# Minibinder design against a bacterial HTH arsR-type domain-containing protein

Target sequence: MRAFDVLGDPVRRRILELLAEGERTSGAVTEVITAEFGISQPAVSQHLRVLRDTGFATVRAEGTRRLYAVDAAPLREVDAWLDRFRTR

Starting binder: MSFPKLNKEEKEEAIEILNEVKQKILKFWDEIKAEAEKLGDEKGYAKAYLKIFSLMMKVLKAIEEIKNQ

Predicted complex (target, then binder):
Amino acid sequence: MRAFDVLGDPVRRRILELLAEGERTSGAVTEVITAEFGISQPAVSQHLRVLRDTGFATVRAEGTRRLYAVDAAPLREVDAWLDRFRTR
Amino acid sequence: MSFPKLNKEEKEEAIEILNEVKQKILKFWDEIKAEAEKLGDEKGYAKAYLKIFSLMMKVLKAIEEIKNQ
């Protein structure tokens, strides 16, 4: 299930939490994530690429800056994933 | 919190409790999801989905760690 594969990574979950608080540049995301997880800047960039390619994050241009935002629509796949654990 | 090494009976009891927690999480989600939809707040909605996913993942991980002891 696509949502589980994307959201199963704690780094990607944290990135989406940051973006849910407001739009941010890749640099702003990178600063927080490298400090919290101790991973490299290229690693954060790869997570952002995965989030963008799977639709969980969107990017828009604002002048010379690129602003990332969370897209809540694919997060609704969590409902389908949660249904697997329901009992009758 | 880490789980100490458990005997067979303690493992079964712990897993049963965690399965009950799973069901309580699902009931809670059903209630807050209905309220979140009424508010129409996309950012709050995203936060709620991320929180509920993380909570369920923690419970599932705890169950797997006990099983793999």

All structures described here, and every gain or loss in binding, are computational estimates rather than measurements.

## Helix 2 and the target's aromatic residues

With Tyr49 to His, Ile52 to Thr and Ser54 to Val in place, predicted binding is far weaker than for the starting design. In that design, Tyr49 hydrogen-bonds to the target's Asp79 and lies against its Leu75, Arg76 and Val78, while Ile52 touches target Leu82. The candidate has no reliable pose, so the cause cannot be traced.

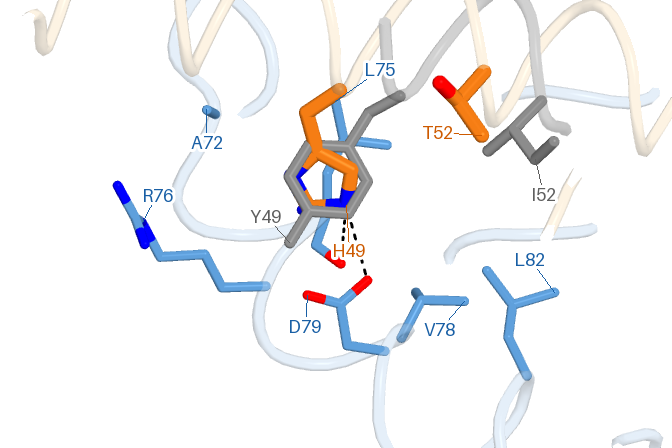
Tyr49 to His and Ile52 to Thr near Leu75, Asp79 and Leu82, with old side chains gray, new ones orange and target residues blue. In every panel, a dashed line is a polar contact in that particular model; the text counts only contacts that most of the models share.

According to the prediction, Ile52 to Thr with Met57 to Ser makes the binder far worse at holding the target. Small polar side chains replace hydrophobic ones that meet the target's Leu82, Phe4 and Trp81. The two changes together may remove too much nonpolar surface, but the new pose is too uncertain to tell.

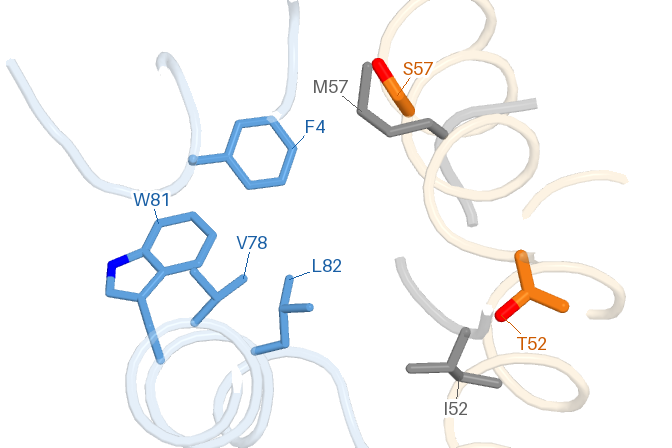
Met57 to Ser and Ile52 to Thr near target Phe4, Trp81 and Leu82.

If Ser54 to Val and Leu60 to Val go ahead, the starting design is expected to remain much the better binder. Val54 settles against the target's Arg13, which serine only grazes. However, Leu60 spans target Trp81 and Phe85, and the shorter valine reaches only Phe85, a plausible source of the loss.

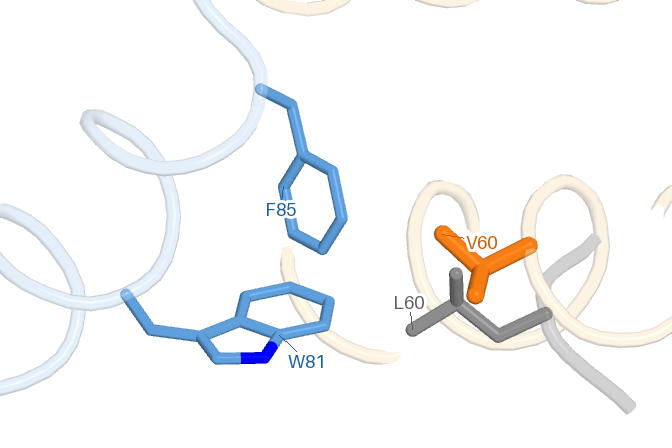
Leu60 to Val beside target Trp81 and Phe85.

With Leu50 to Ile and Ile52 to Met, modelled binding is weaker than for the starting design. Ile50 keeps leucine's contacts with the target's Leu16, Glu17 and Leu75, but Met52 has no lasting partner. The binder's Tyr49 also loses its hydrogen bond to target Asp79, suggesting that these conservative swaps disturb their neighbours.

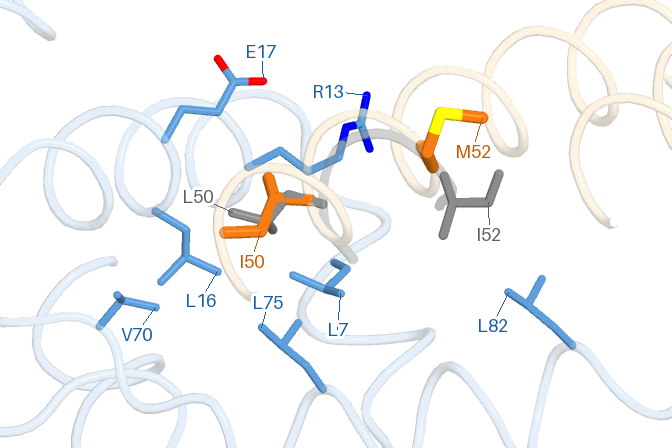
Leu50 to Ile and Ile52 to Met near target Leu16, Glu17, Leu75 and Leu82.

Trp29 to Phe with Leu60 to Val is predicted to make the binder far worse at holding the target. Phe29 still rests on the target's Leu82 but lacks the ring NH that bonds to its Asp79. Val60 again misses target Trp81. Either loss could contribute, and the starting design remains the current lead.

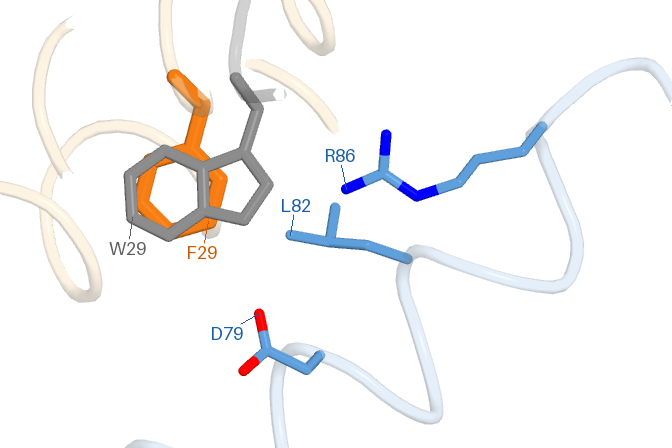
Trp29 to Phe near target Asp79, Leu82 and Arg86.

## The interface edges and the target's Leu16 patch

If Lys22 to Leu, Lys27 to Glu and Ala46 to Val go ahead, the current lead is predicted to be outperformed. Ala46 touches only the target's Val70, whereas valine also reaches its Ala20 and Ala72, apparently filling a shallow hydrophobic recess. Leu22 lies on target Phe85 as lysine does, and position 27 stays clear of the target. Val46 is the most visible gain, though it is not tested alone. All three mutations carry forward into the new lead.

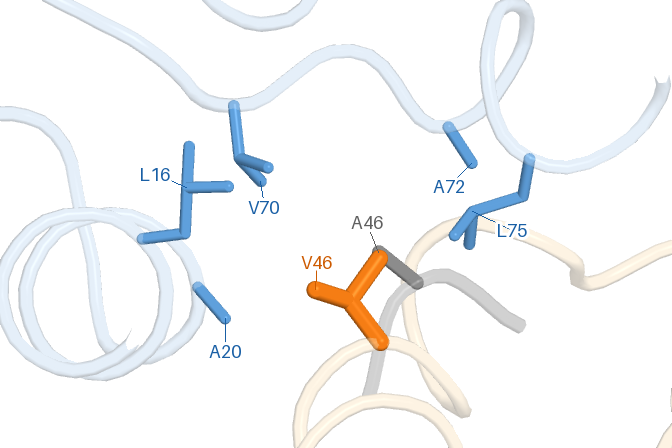
Ala46 to Val among target Ala20, Val70 and Ala72.

With Leu50 to Asn and Met57 to Gln, computed binding is far weaker than for the current lead, and no dependable pose emerges. In the lead, Leu50 contacts the target's Leu7, Leu16 and Glu17, and Met57 its Phe4. Burying a polar amide against those leucines would probably be costly.

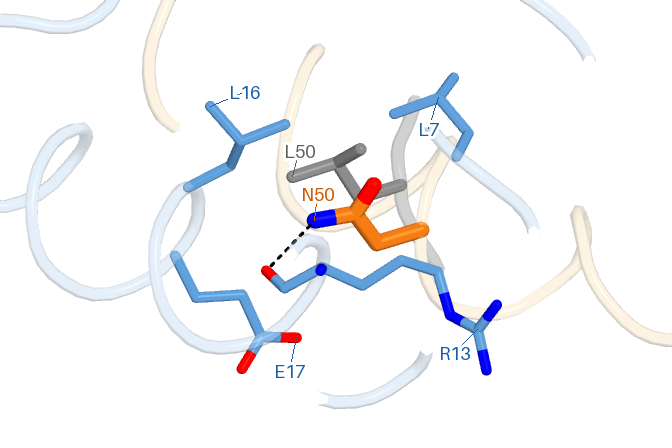
Leu50 to Asn near target Leu7, Leu16 and Glu17.

According to the prediction, Glu42 to Arg with Lys43 to His leaves the binder far worse at holding the target. Arg42, like glutamate, only brushes the target's Ala72. His43 keeps lysine's contact with target Val70 and adds a hydrogen bond to its backbone. These contacts do not explain the drop.

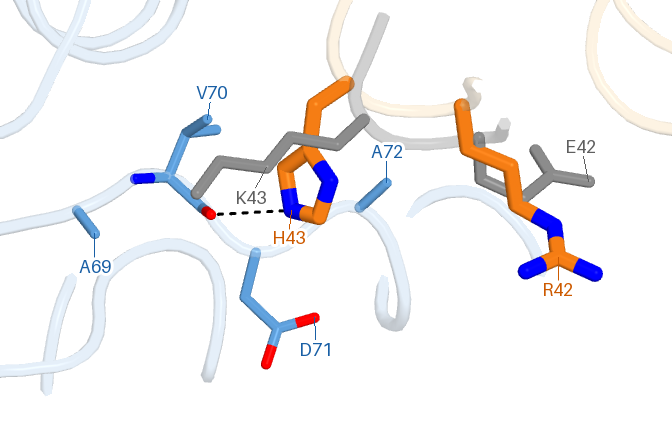
Lys43 to His and Glu42 to Arg near target Val70 and Ala72.

If Asp30 to Phe and Lys47 to Trp go ahead, the current lead is expected to stay far ahead. Asp30 forms a salt bridge with the target's Arg86, and Lys47 one with its Glu21. Phe30 instead lies against target Asp79, Asp83 and Arg86, and Trp47 against target Glu17. Aromatic rings seem poor replacements for complementary charges on these polar edges.

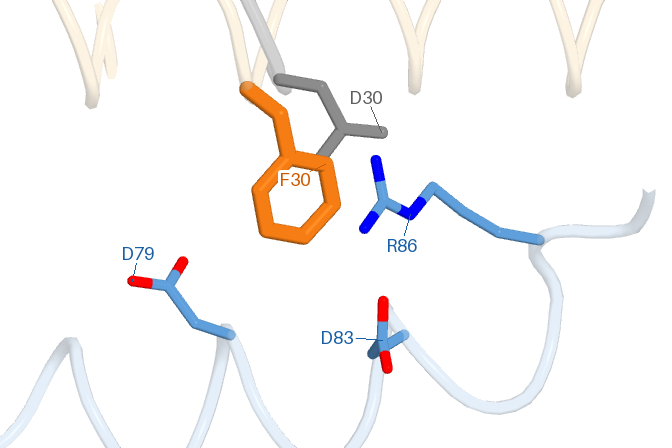
Asp30 to Phe near target Asp79, Asp83 and Arg86.

With Glu16 to Asp, Val21 to Ile and Glu42 to Ile, predicted binding is weaker than for the current lead. Binder positions 16 and 21 make no lasting target contact before or after, and Ile42 sits more firmly on the target's Ala72. Nothing in these contacts accounts for the decline.

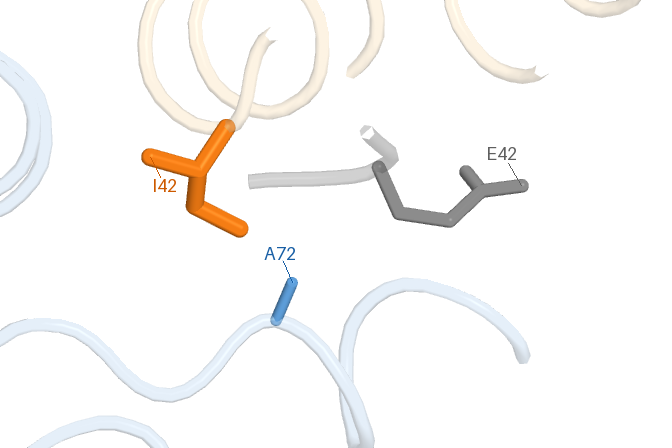
Glu42 to Ile beside target Ala72, with the old binder laid onto the new pose.

Lys22's replacement comes up next: Leu22 to Ala, with Glu42 to Asn, is predicted to make the binder worse at holding the target. Alanine no longer reaches the target's Phe85, and Asn42 only skims its Ala72. The lost contact may matter, but so may the lost charge, since all three candidates replacing Glu42 fall behind.

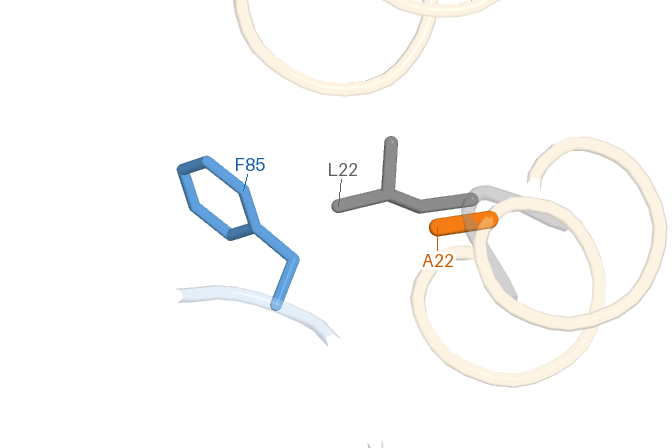
Leu22 to Ala beside target Phe85.

## Around the target's Asp79

If Trp29 to Phe and Tyr49 to His go ahead, the current lead is predicted to be outperformed. In that lead, Trp29 hydrogen-bonds to the target's Asp79 and touches its Val78 and Leu82, while Tyr49 meets only target Leu75. Phe29 keeps just Leu82, but His49 takes over both the hydrogen bond and the Val78 contact while retaining Leu75. The binder's Tyr45 also gains target Ala72 and Leu75, although Leu22 leaves target Phe85.

Both mutations appear in earlier, poorer candidates, so context matters. The two smaller rings may fit well together, with histidine supplying the donor that phenylalanine lacks. This candidate becomes the current lead.

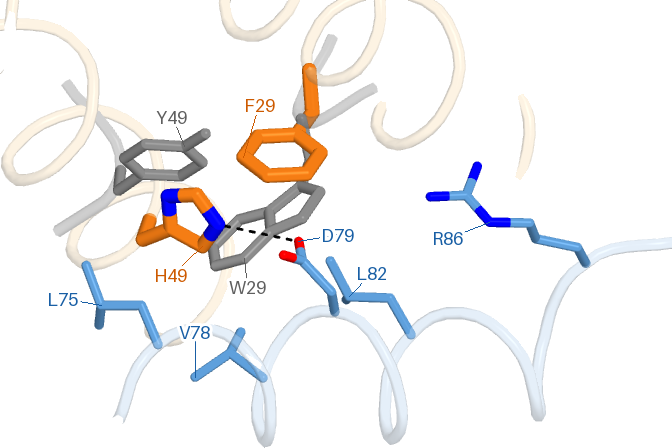
Trp29 to Phe and Tyr49 to His around target Leu75, Val78, Asp79 and Leu82.

With Gln23 to Leu, His49 to Leu and Leu50 to Phe, modelled binding is far weaker than for the current lead, with no trustworthy pose. Leucine side chains cannot make Gln23's hydrogen bonds to the backbone of target Phe85 and Thr87, or His49's to target Asp79. Phe50 might also crowd the target's Leu16 and Glu17.

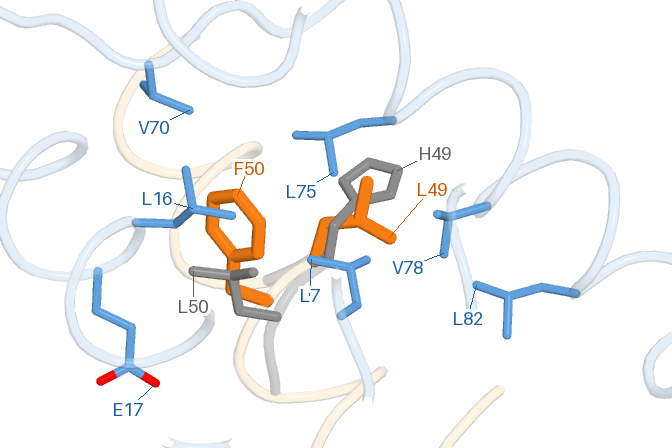
Leu50 to Phe and His49 to Leu near target Leu16, Glu17, Leu75 and Val78.

## The target's Arg13, Trp81 and Val70 surfaces

According to the prediction, Ser54 to Val with Met57 to Ser makes the binder better at holding the target. Val54 turns a glancing contact with the target's Arg13 into steady packing, probably along arginine's aliphatic stem. Ser57 gives up methionine's contact with target Phe4 and barely reaches its Trp81, so Met57 appears dispensable here. Both mutations feature in earlier losing candidates, but always alongside a change at binder position 52 or 60. The pair carries forward into the new lead.

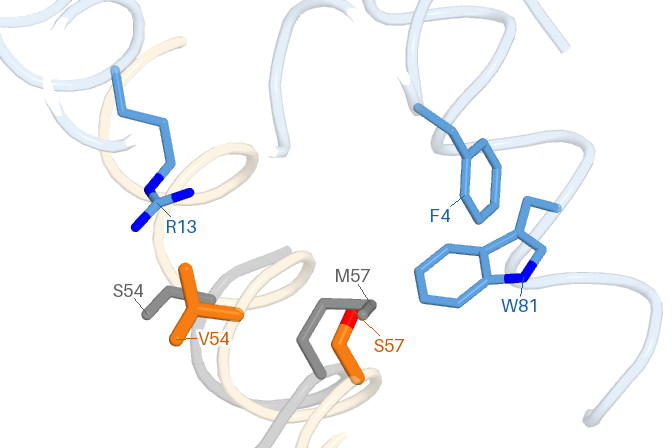
Met57 to Ser and Ser54 to Val near target Phe4, Arg13 and Trp81.

If Ile52 to Thr, Leu55 to Glu and Leu60 to Val go ahead, the current lead is expected to remain the better binder. Thr52 still touches the target's Leu82, though with less nonpolar surface, and position 55 has no lasting target contact. Val60 once more falls short of target Trp81, which again suggests that leucine's reach matters.

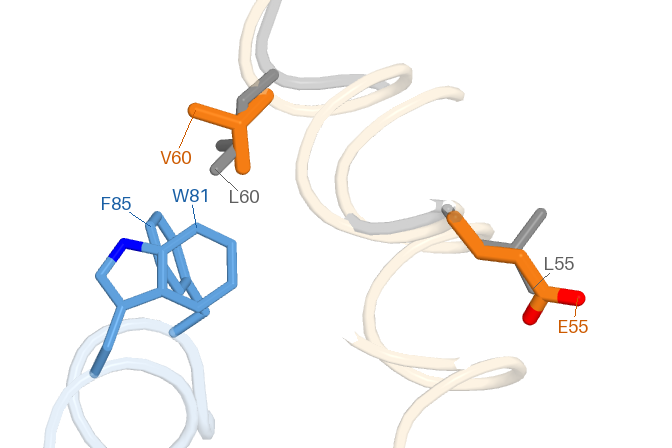
Leu60 to Val and Leu55 to Glu, with target Trp81 and Phe85.

With Tyr45 to Trp, Val46 to Ile and Leu60 to Pro, predicted binding is far weaker than for the current lead. Trp45 adds a contact with the target's Arg76, and Ile46 one with its Ala72. Pro60, however, loses target Trp81 and probably distorts helix 2, which could outweigh those additions.

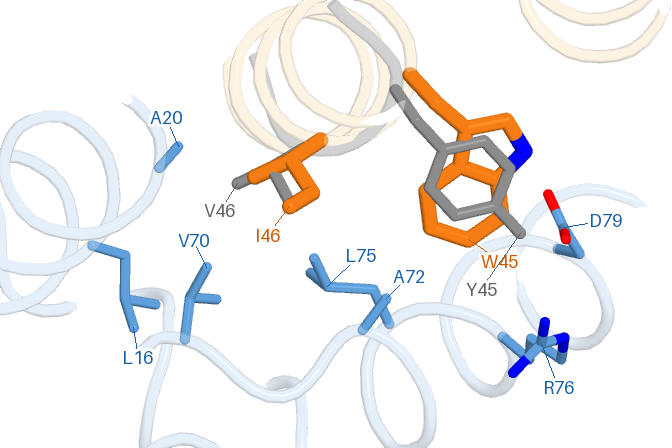
Val46 to Ile and Tyr45 to Trp near target Ala20, Val70, Ala72, Leu75 and Arg76.

The combination of Phe29 to Lys, Phe53 to His and Val54 to Leu is predicted to make the binder far worse at holding the target. Lys29 gains a salt bridge with the target's Asp79 but sits near its positively charged Arg86. Phe53 nestles among target Phe4, Leu7, Gly8 and Trp81, whereas histidine loses the last two while bonding to the Phe4 backbone. Leu54 hardly meets target Arg13. The new polar interactions apparently do not repay the lost packing.

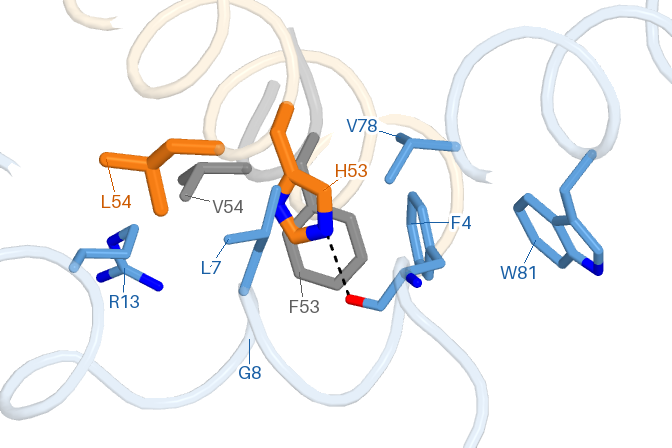
Phe53 to His and Val54 to Leu near target Phe4, Leu7, Gly8, Arg13 and Trp81.

If Val46 to Trp and His49 to Asp go ahead, the current lead is expected to remain much the better binder. No reliable pose results. Tryptophan is probably too large for valine's recess among the target's Ala20, Val70 and Leu75, and Asp49 would put a like charge next to target Asp79.

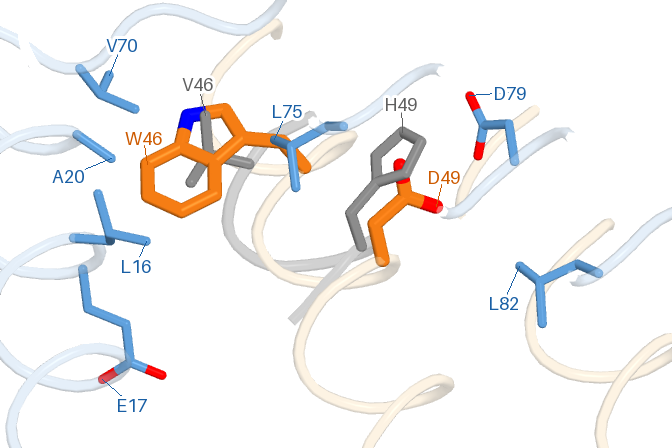
Val46 to Trp and His49 to Asp near target Ala20, Val70, Leu75 and Asp79.

## The complete interface

The best design overall is the lead formed by adding Val54 and Ser57: MSFPKLNKEEKEEAIEILNEVLQKILEFFDEIKAEAEKLGDEKGYVKAHLKIFVLMSKVLKAIEEIKNQ

It carries Lys22 to Leu, Lys27 to Glu, Trp29 to Phe, Ala46 to Val, Tyr49 to His, Ser54 to Val and Met57 to Ser. It is predicted to bind far better than the starting design, with a confidently modelled interface.

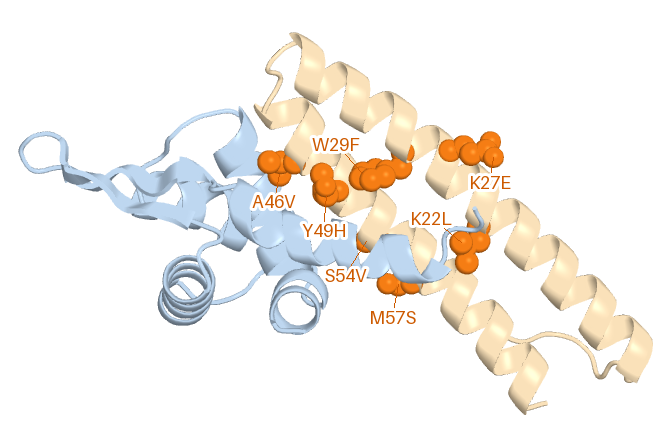
The final complex, with the target pale blue, the binder pale orange and side chains that differ from the start as orange spheres.

Because mutations are tested in groups, each position's preference is an inference. The predictions favor a hydrophobic face on binder helix 2: a modest branched side chain such as Val46 by the target's Ala20 and Val70, Leu50 on its Leu16, Phe53 in its Phe4 and Trp81 pocket, and Val54 on its Arg13. Binder Leu26, Phe29, Ile52, Met56 and Leu60 together cover the target's Trp81, Leu82 and Phe85, while position 57 can be small.

Around that core, the predictions favor matched polar partners: His49 and Lys33 for the target's Asp79, Asp30 for its Arg86, and Gln23 for its Phe85 backbone and Thr87. They disfavor shortening Leu60, replacing Glu42, putting polar residues at binder positions 50, 52 or 53, placing a bulky ring at 46 or an acid at 49, and trading edge salt bridges for aromatic contacts.